Scientist: The target is a Thermococcus protein annotated as containing an RNA polymerase sigma factor 70 region 4 type 2 domain. The binder is a nanobody, numbered sequentially along its chain.

Target: MLRLPEGMERVWLMKARGMREVEIADALGISRQAVNKALKDARVKLFEAFFGLAEVFSWEVVRVNAEKGFMVARGKCLDRNVRIYAFYFPGKGIKAFFGGEFPGYVLEHAVEMGITRKPDSDELIKALES

Starting binder: QVQLQESGGGLVQAGGSLRLSCAASGTLFKDRFDGWYRQAPGKEREFVATIFPSGRIFYADSVKGRFTISRDNAKNTVYLQMNSLKPEDTAVYYCAVFELRPESKEYWGQGTQVTVSS

The two are predicted to dock like this:
């Protein structure tokens, strides 16, 4: 299961939570060029991971947001079309969910990442689908 | 700034082949990845194929073995070779460019119609 290298993940997470590249560089004591490279590399790795996951499960990709670390896809469950919502969890990798209800830790993750404003499944789906 | 021009669409009989081209300007392959998507009337846009700067390629299951994505760095052009076409492949095909920079942008072509008759 793909996880970002620890240093790259830290940079990616700081950016995802709203820090500017200059602020990240200052906080970590590295050049702005190094921050930029880490973010570019993280973006590629996340796109490849989400497309790879969709390929393994034969899901049709609808969209990928590498800045916030999520994918919306279409799949089938027992002959029915279903939406798939997958998220990158720092330190853990990608987890996928179907249906209209999310566990509380997913809702808190989504708020923390700025994907949605409230820890509410309907609000999260609305944000992911927009 | 970034501009994409698709070409190569048209009408073809089932079992036939077409090659789509997407010429890009205003960006370089090393700073982006490229993909093909399609949209049939009344349906959601769907992923077809993508090629990454590393050369890694992904295909939708519905096109694996029939379609091939490739690129020509010198011409800044990405291709989709479509073989063994089926009526189900009928759609408007879009090329897309996804910039890898932190303030990433997506660019989409205007689309090219592919129609596969029985």

Where is the site?

Colleague: It is mostly helical, with adjoining strands and loops. Target V44, F47 and F51 form a hydrophobic patch among the charged K40, R43, E48 and E55. The binder meets it with all three CDR loops and some framework. Every structure and outcome here is a model prediction, not a measurement.

Scientist: How does S54F/E103D affect the favourability of binding?

Colleague: It is predicted to fall sharply. In CDR2, binder S54 hydrogen-bonds to target E48, whereas phenylalanine has no hydroxyl and finds no lasting partner. In CDR3, D103 forms a salt bridge with target K15, which E103 only grazes. The lost hydrogen bond may matter, but the replacements come together, so blame is uncertain.

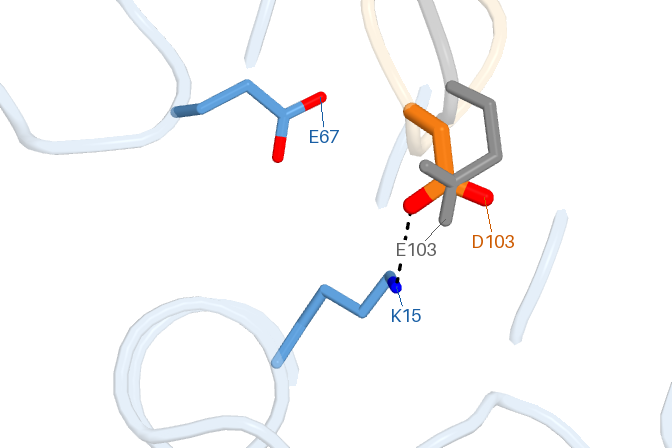
E103D near target K15 and E67, with the old side chain gray, the new one orange and target residues blue. These views use one predicted model apiece and draw its polar contacts as dashes; the text follows the consensus of the predictions, so the two can differ.

Scientist: Should F52L/E103S bind worse than the running best?

Colleague: Yes, it is predicted to be worse. In CDR2, binder F52 lies against target F47, E48 and F51, and the smaller leucine loses F51. Binder S103 makes no stable contact, and neighbouring P102 leaves target E21 and L39. Reduced packing could explain the decline.

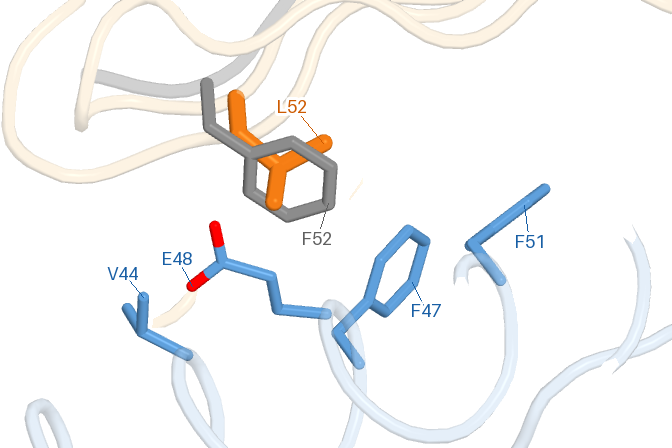
F52L with target V44, F47, E48 and F51.

Scientist: What is the expected effect of E99I/S104Y?

Colleague: Essentially none. Both CDR3 positions give up hydrogen bonds with target R43. Binder I99 finds no steady replacement, while the Y104 ring rests against target R43, F47 and E67. Gains and losses may cancel, and the starting design remains the running best.

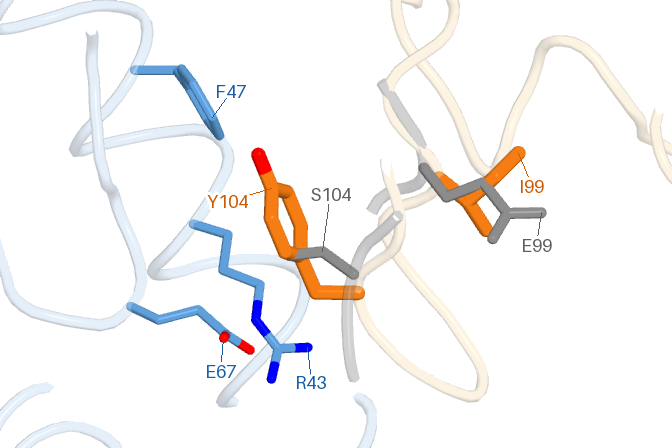
S104Y and E99I with target R43, F47 and E67.

Scientist: What does F52I/R56K do to the favourability of binding?

Colleague: It drops steeply in the prediction. Binder I52 keeps target E48 but loses both F47 and F51. Also in CDR2, K56 preserves the arginine's salt bridge to target E48. That makes lost hydrophobic contact the likelier cause, though neither replacement is isolated.

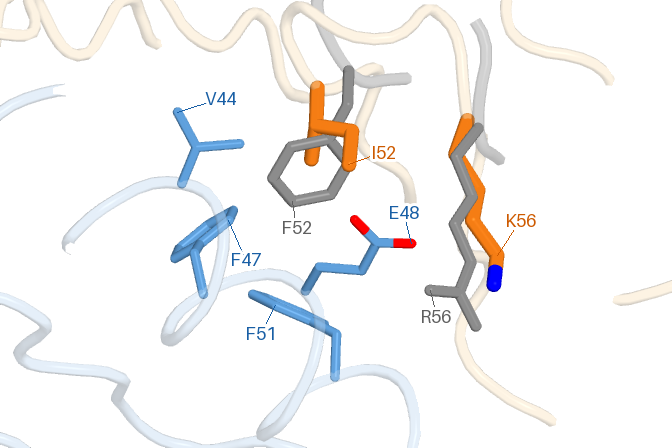
F52I and R56K with target V44, F47, E48 and F51.

Scientist: Would F58R/L100W bind worse than the running best?

Colleague: Yes, far worse by prediction. Binder F58, just after the CDR2 turn, covers target E48, F51, G52 and E55, while L100 in CDR3 touches target K40 and V44. The mutant cannot be placed reliably, so its contacts are unknown. Either the added charge or the added bulk might disrupt the fit.

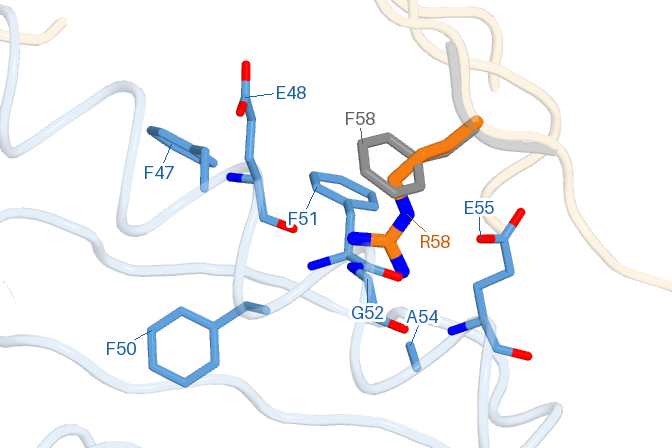
F58R, laid onto the earlier design's pose, with target residues including E48, F51, G52 and E55.

Scientist: What effect is expected from K30Y/P102H?

Colleague: Binding should stay about the same. In CDR1, the backbone hydrogen bond from binder position 30 to target K40 disappears. Binder H102 trades proline's packing against target E21, N36 and L39 for a hydrogen bond to N36 and a backbone one to R43. These may offset the losses, but the pair is not kept.

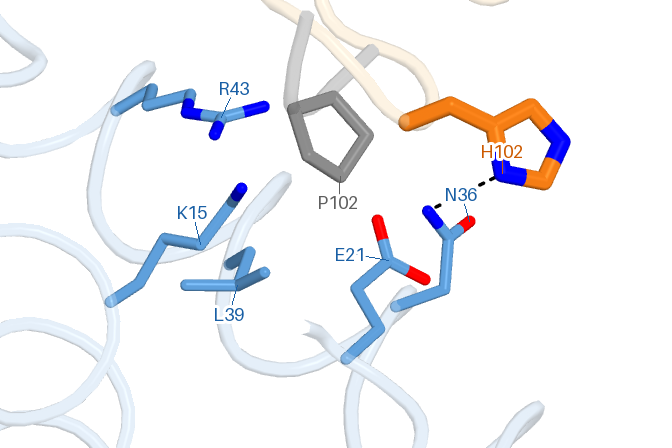
P102H with target K15, E21, N36, L39 and R43.

Scientist: How does the favourability of binding respond to F33I?

Colleague: It is predicted to rise. This CDR1 position touches target F47 before and after, and binder F98 now reaches that ring too, although a few contacts elsewhere lapse. Perhaps the smaller isoleucine leaves room for both hydrophobic side chains. This mutant becomes the running best.

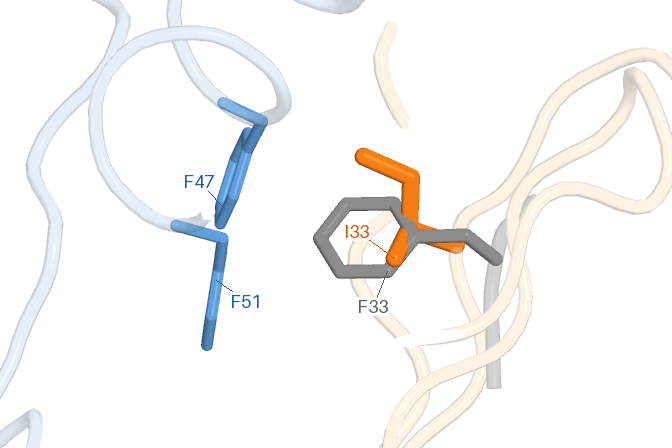
F33I with target F47 and F51.

Scientist: Is F52K likely to bind worse than that?

Colleague: Yes, the prediction is much worse. Lysine keeps target E48 and forms a salt bridge with E55, but it loses target F47, and the binder adopts a different pose. A charge seems poorly suited to this hydrophobic spot, even when it finds a partner.

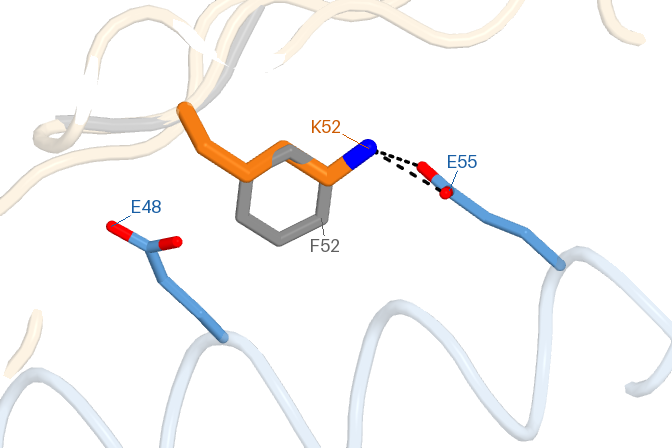
F52K with target E48 and E55, the old binder laid onto the new pose.

Scientist: What should we expect from F58H?

Colleague: Greatly diminished binding is expected. Histidine still touches target F51 and hydrogen-bonds to E55, but loses the phenylalanine's packing against G52 and E55. Glycine leaves a helix surface exposed, and a smaller, more polar ring probably covers it less well.

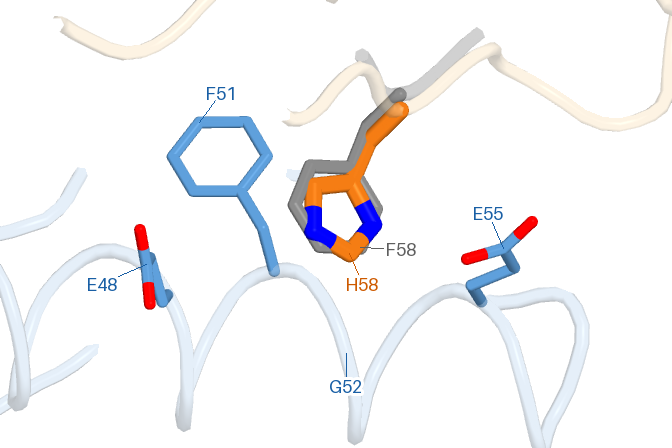
F58H with target E48, F51, G52 and E55.

Scientist: How is the favourability of binding affected by F52L/R101L?

Colleague: It goes up in the prediction. Binder L52 loses target F47 and keeps E48, while adjacent P53 gains target V44. In CDR3, R101 touches only target K40, whereas leucine nestles against N36, L39 and K40. Removing a positive charge beside that lysine while adding packing plausibly helps. F52L also appears in an earlier, poorer mutant, so I suspect R101L, without proof. Both are carried forward.

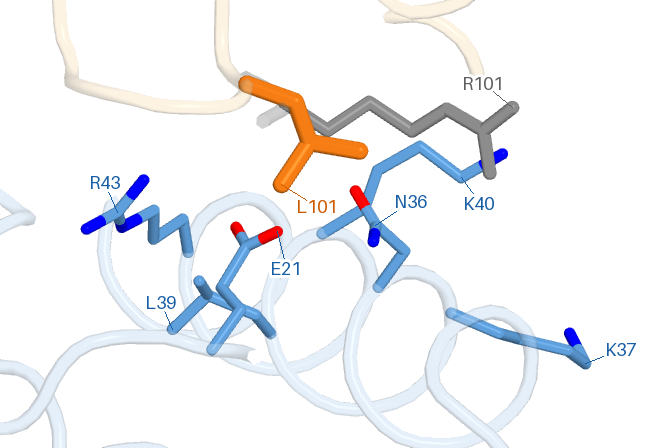
R101L with target residues including N36, L39, K40 and R43.

Scientist: Should E103S alone bind worse than the running best?

Colleague: No, it should be about the same. In the running best, binder E103 has a salt bridge with target K15 but sits near the like-charged E67. Serine removes both attraction and repulsion, which may balance, and only brushes target R43 and E67. The running best is unchanged.

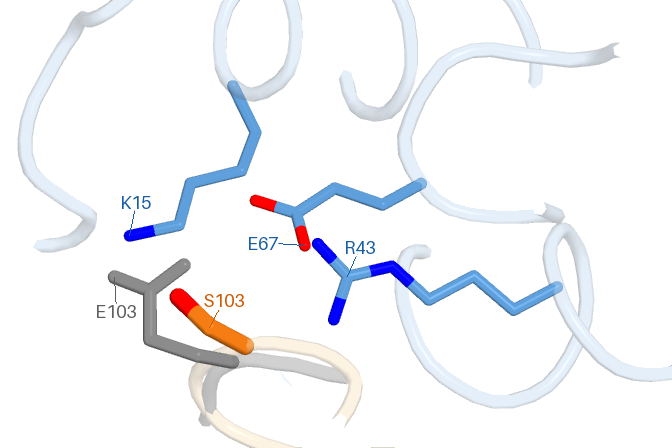
E103S with target K15, R43 and E67.

Scientist: What is the expected effect of E103S/S104Q?

Colleague: It is expected to enhance binding. Binder S104 hardly reaches target R43 and E67. The longer glutamine lies against target F47 and N65 and hydrogen-bonds to the backbone of V64 and A66, while its own backbone bonds to E67. Since E103S alone is neutral, the gain probably comes from glutamine, at least with serine beside it. This is the new running best.

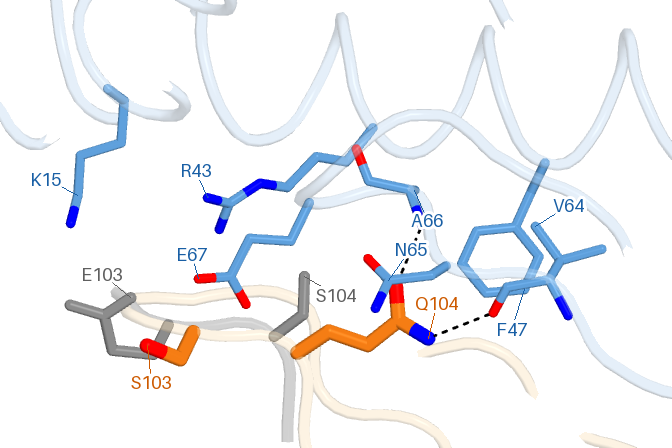
S104Q and E103S with target residues including F47, V64, N65, A66 and E67.

Scientist: What happens to the favourability of binding with F58M?

Colleague: A large fall is predicted. Methionine keeps target F51 and E55 but loses E48 and G52. Like histidine, it misses the glycine, which suggests that this surface wants a broad, flat, nonpolar ring, and that hydrophobicity alone is not enough.

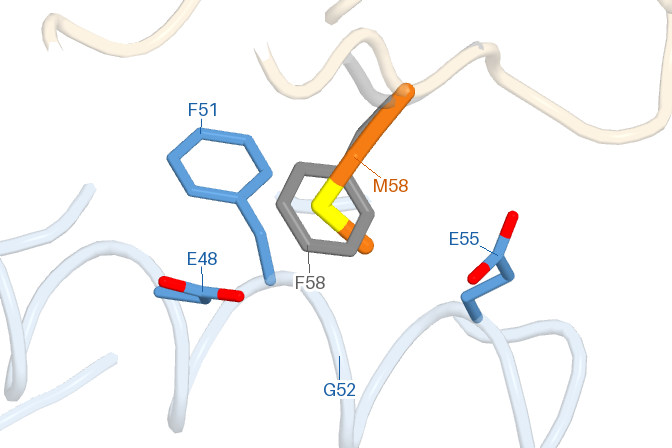
F58M with target E48, F51, G52 and E55.

Scientist: Would P53R bind worse than the running best?

Colleague: Yes, it is predicted to be far worse. Binder P53 sits against target V44, and with arginine no dependable binding arrangement emerges. Proline may hold the CDR2 turn in shape, or a long, charged side chain may not fit here. There are no contacts to decide between these ideas.

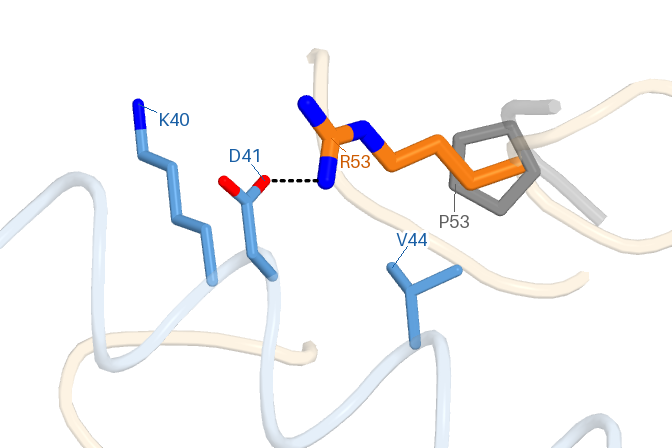
P53R, with target K40, D41 and V44.

Scientist: What effect should F98L/L101F have?

Colleague: It is expected to diminish binding. Binder L98 still touches target F47, and F101 meets the same target N36, L39 and K40 as leucine. Binder L100 even gains packing, so the contacts do not explain the decline.

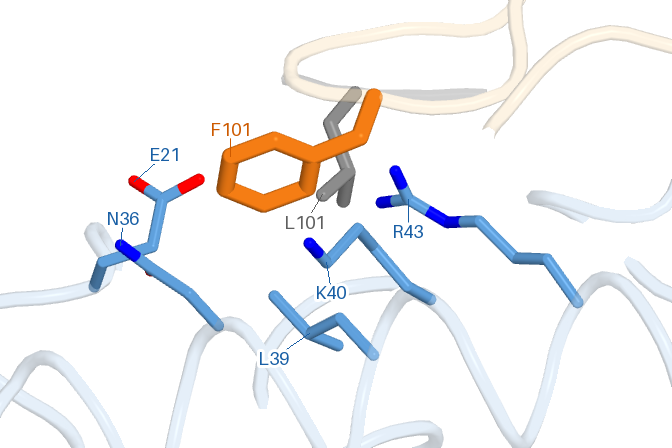
L101F with target E21, N36, L39, K40 and R43.

Scientist: How does P102N change the favourability of binding?

Colleague: It goes down in the prediction. The backbone hydrogen bond to target R43 survives, and binder L100 gains target R43 and V44, but binder L101 slips off target L39. Proline may help position its neighbour, although the neutral K30Y/P102H mutant suggests it is not always required.

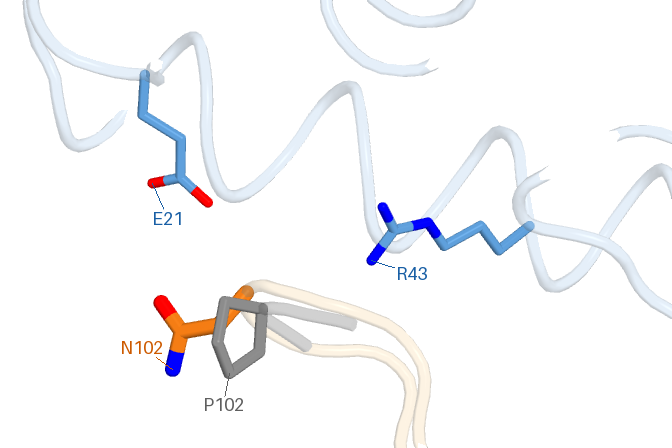
P102N with target E21 and R43.

Scientist: Should L52F/L101P bind worse than the running best?

Colleague: Yes, much worse is the prediction. Restoring binder F52 adds target F51, but P53 loses target V44. Binder P101 swaps target N36 for R43, and L100 loses both target F47 and its backbone hydrogen bond to R43. Consecutive prolines may distort CDR3, though the two replacements cannot be separated.

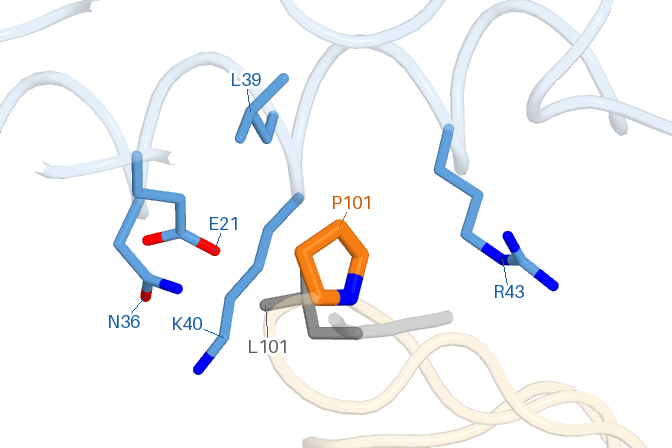
L101P with target E21, N36, L39, K40 and R43.

Scientist: Which design is best overall?

Colleague: The one carrying F33I/F52L/R101L/E103S/S104Q. It is predicted to bind far better than the start, with a confidently modelled interface.

Its sequence: QVQLQESGGGLVQAGGSLRLSCAASGTLFKDRIDGWYRQAPGKEREFVATILPSGRIFYADSVKGRFTISRDNAKNTVYLQMNSLKPEDTAVYYCAVFELLPSQKEYWGQGTQVTVSS

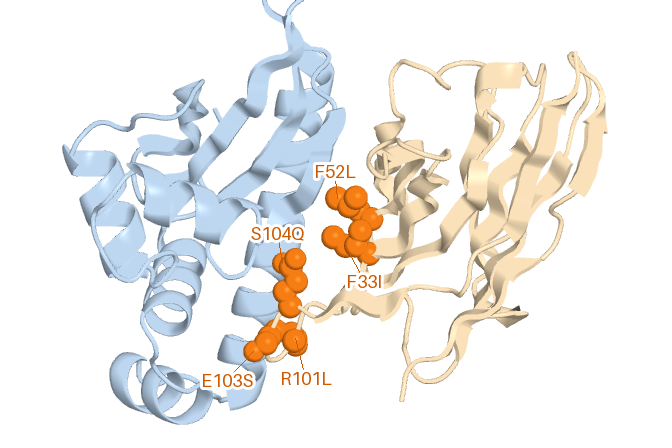
The whole final complex, with the target pale blue, the binder pale orange and side chains that differ from the start as orange spheres.

Scientist: So what does this target want from a binder?

Colleague: The predictions favour hydrophobic cover for its two exposed rings. Binder I33, L52, F98 and L100 gather around target F47, while binder F47, T50 and F58 meet target F51. Phenylalanine at binder position 58 is the clearest preference, since every replacement tried there fares much worse.

They also favour a compact proline at binder 53 against target V44, leucine at 101 against target N36, L39 and K40, and proline at 102 beside it. At 104 they favour glutamine, a polar side chain long enough to reach the target backbone, with serine tolerated at 103. Around the edge, the best design retains salt bridges from binder R56 to target E48, binder K64 to target E55, and binder E44 to target R74 and R83.

The predictions argue against positive charge at binder 52 or 53, against a polar or flexible substitute at 58, and, less certainly, against proline at 101 or phenylalanine at 54. A new salt bridge or hydrogen bond does not appear to make up for poorer cover of the hydrophobic patch.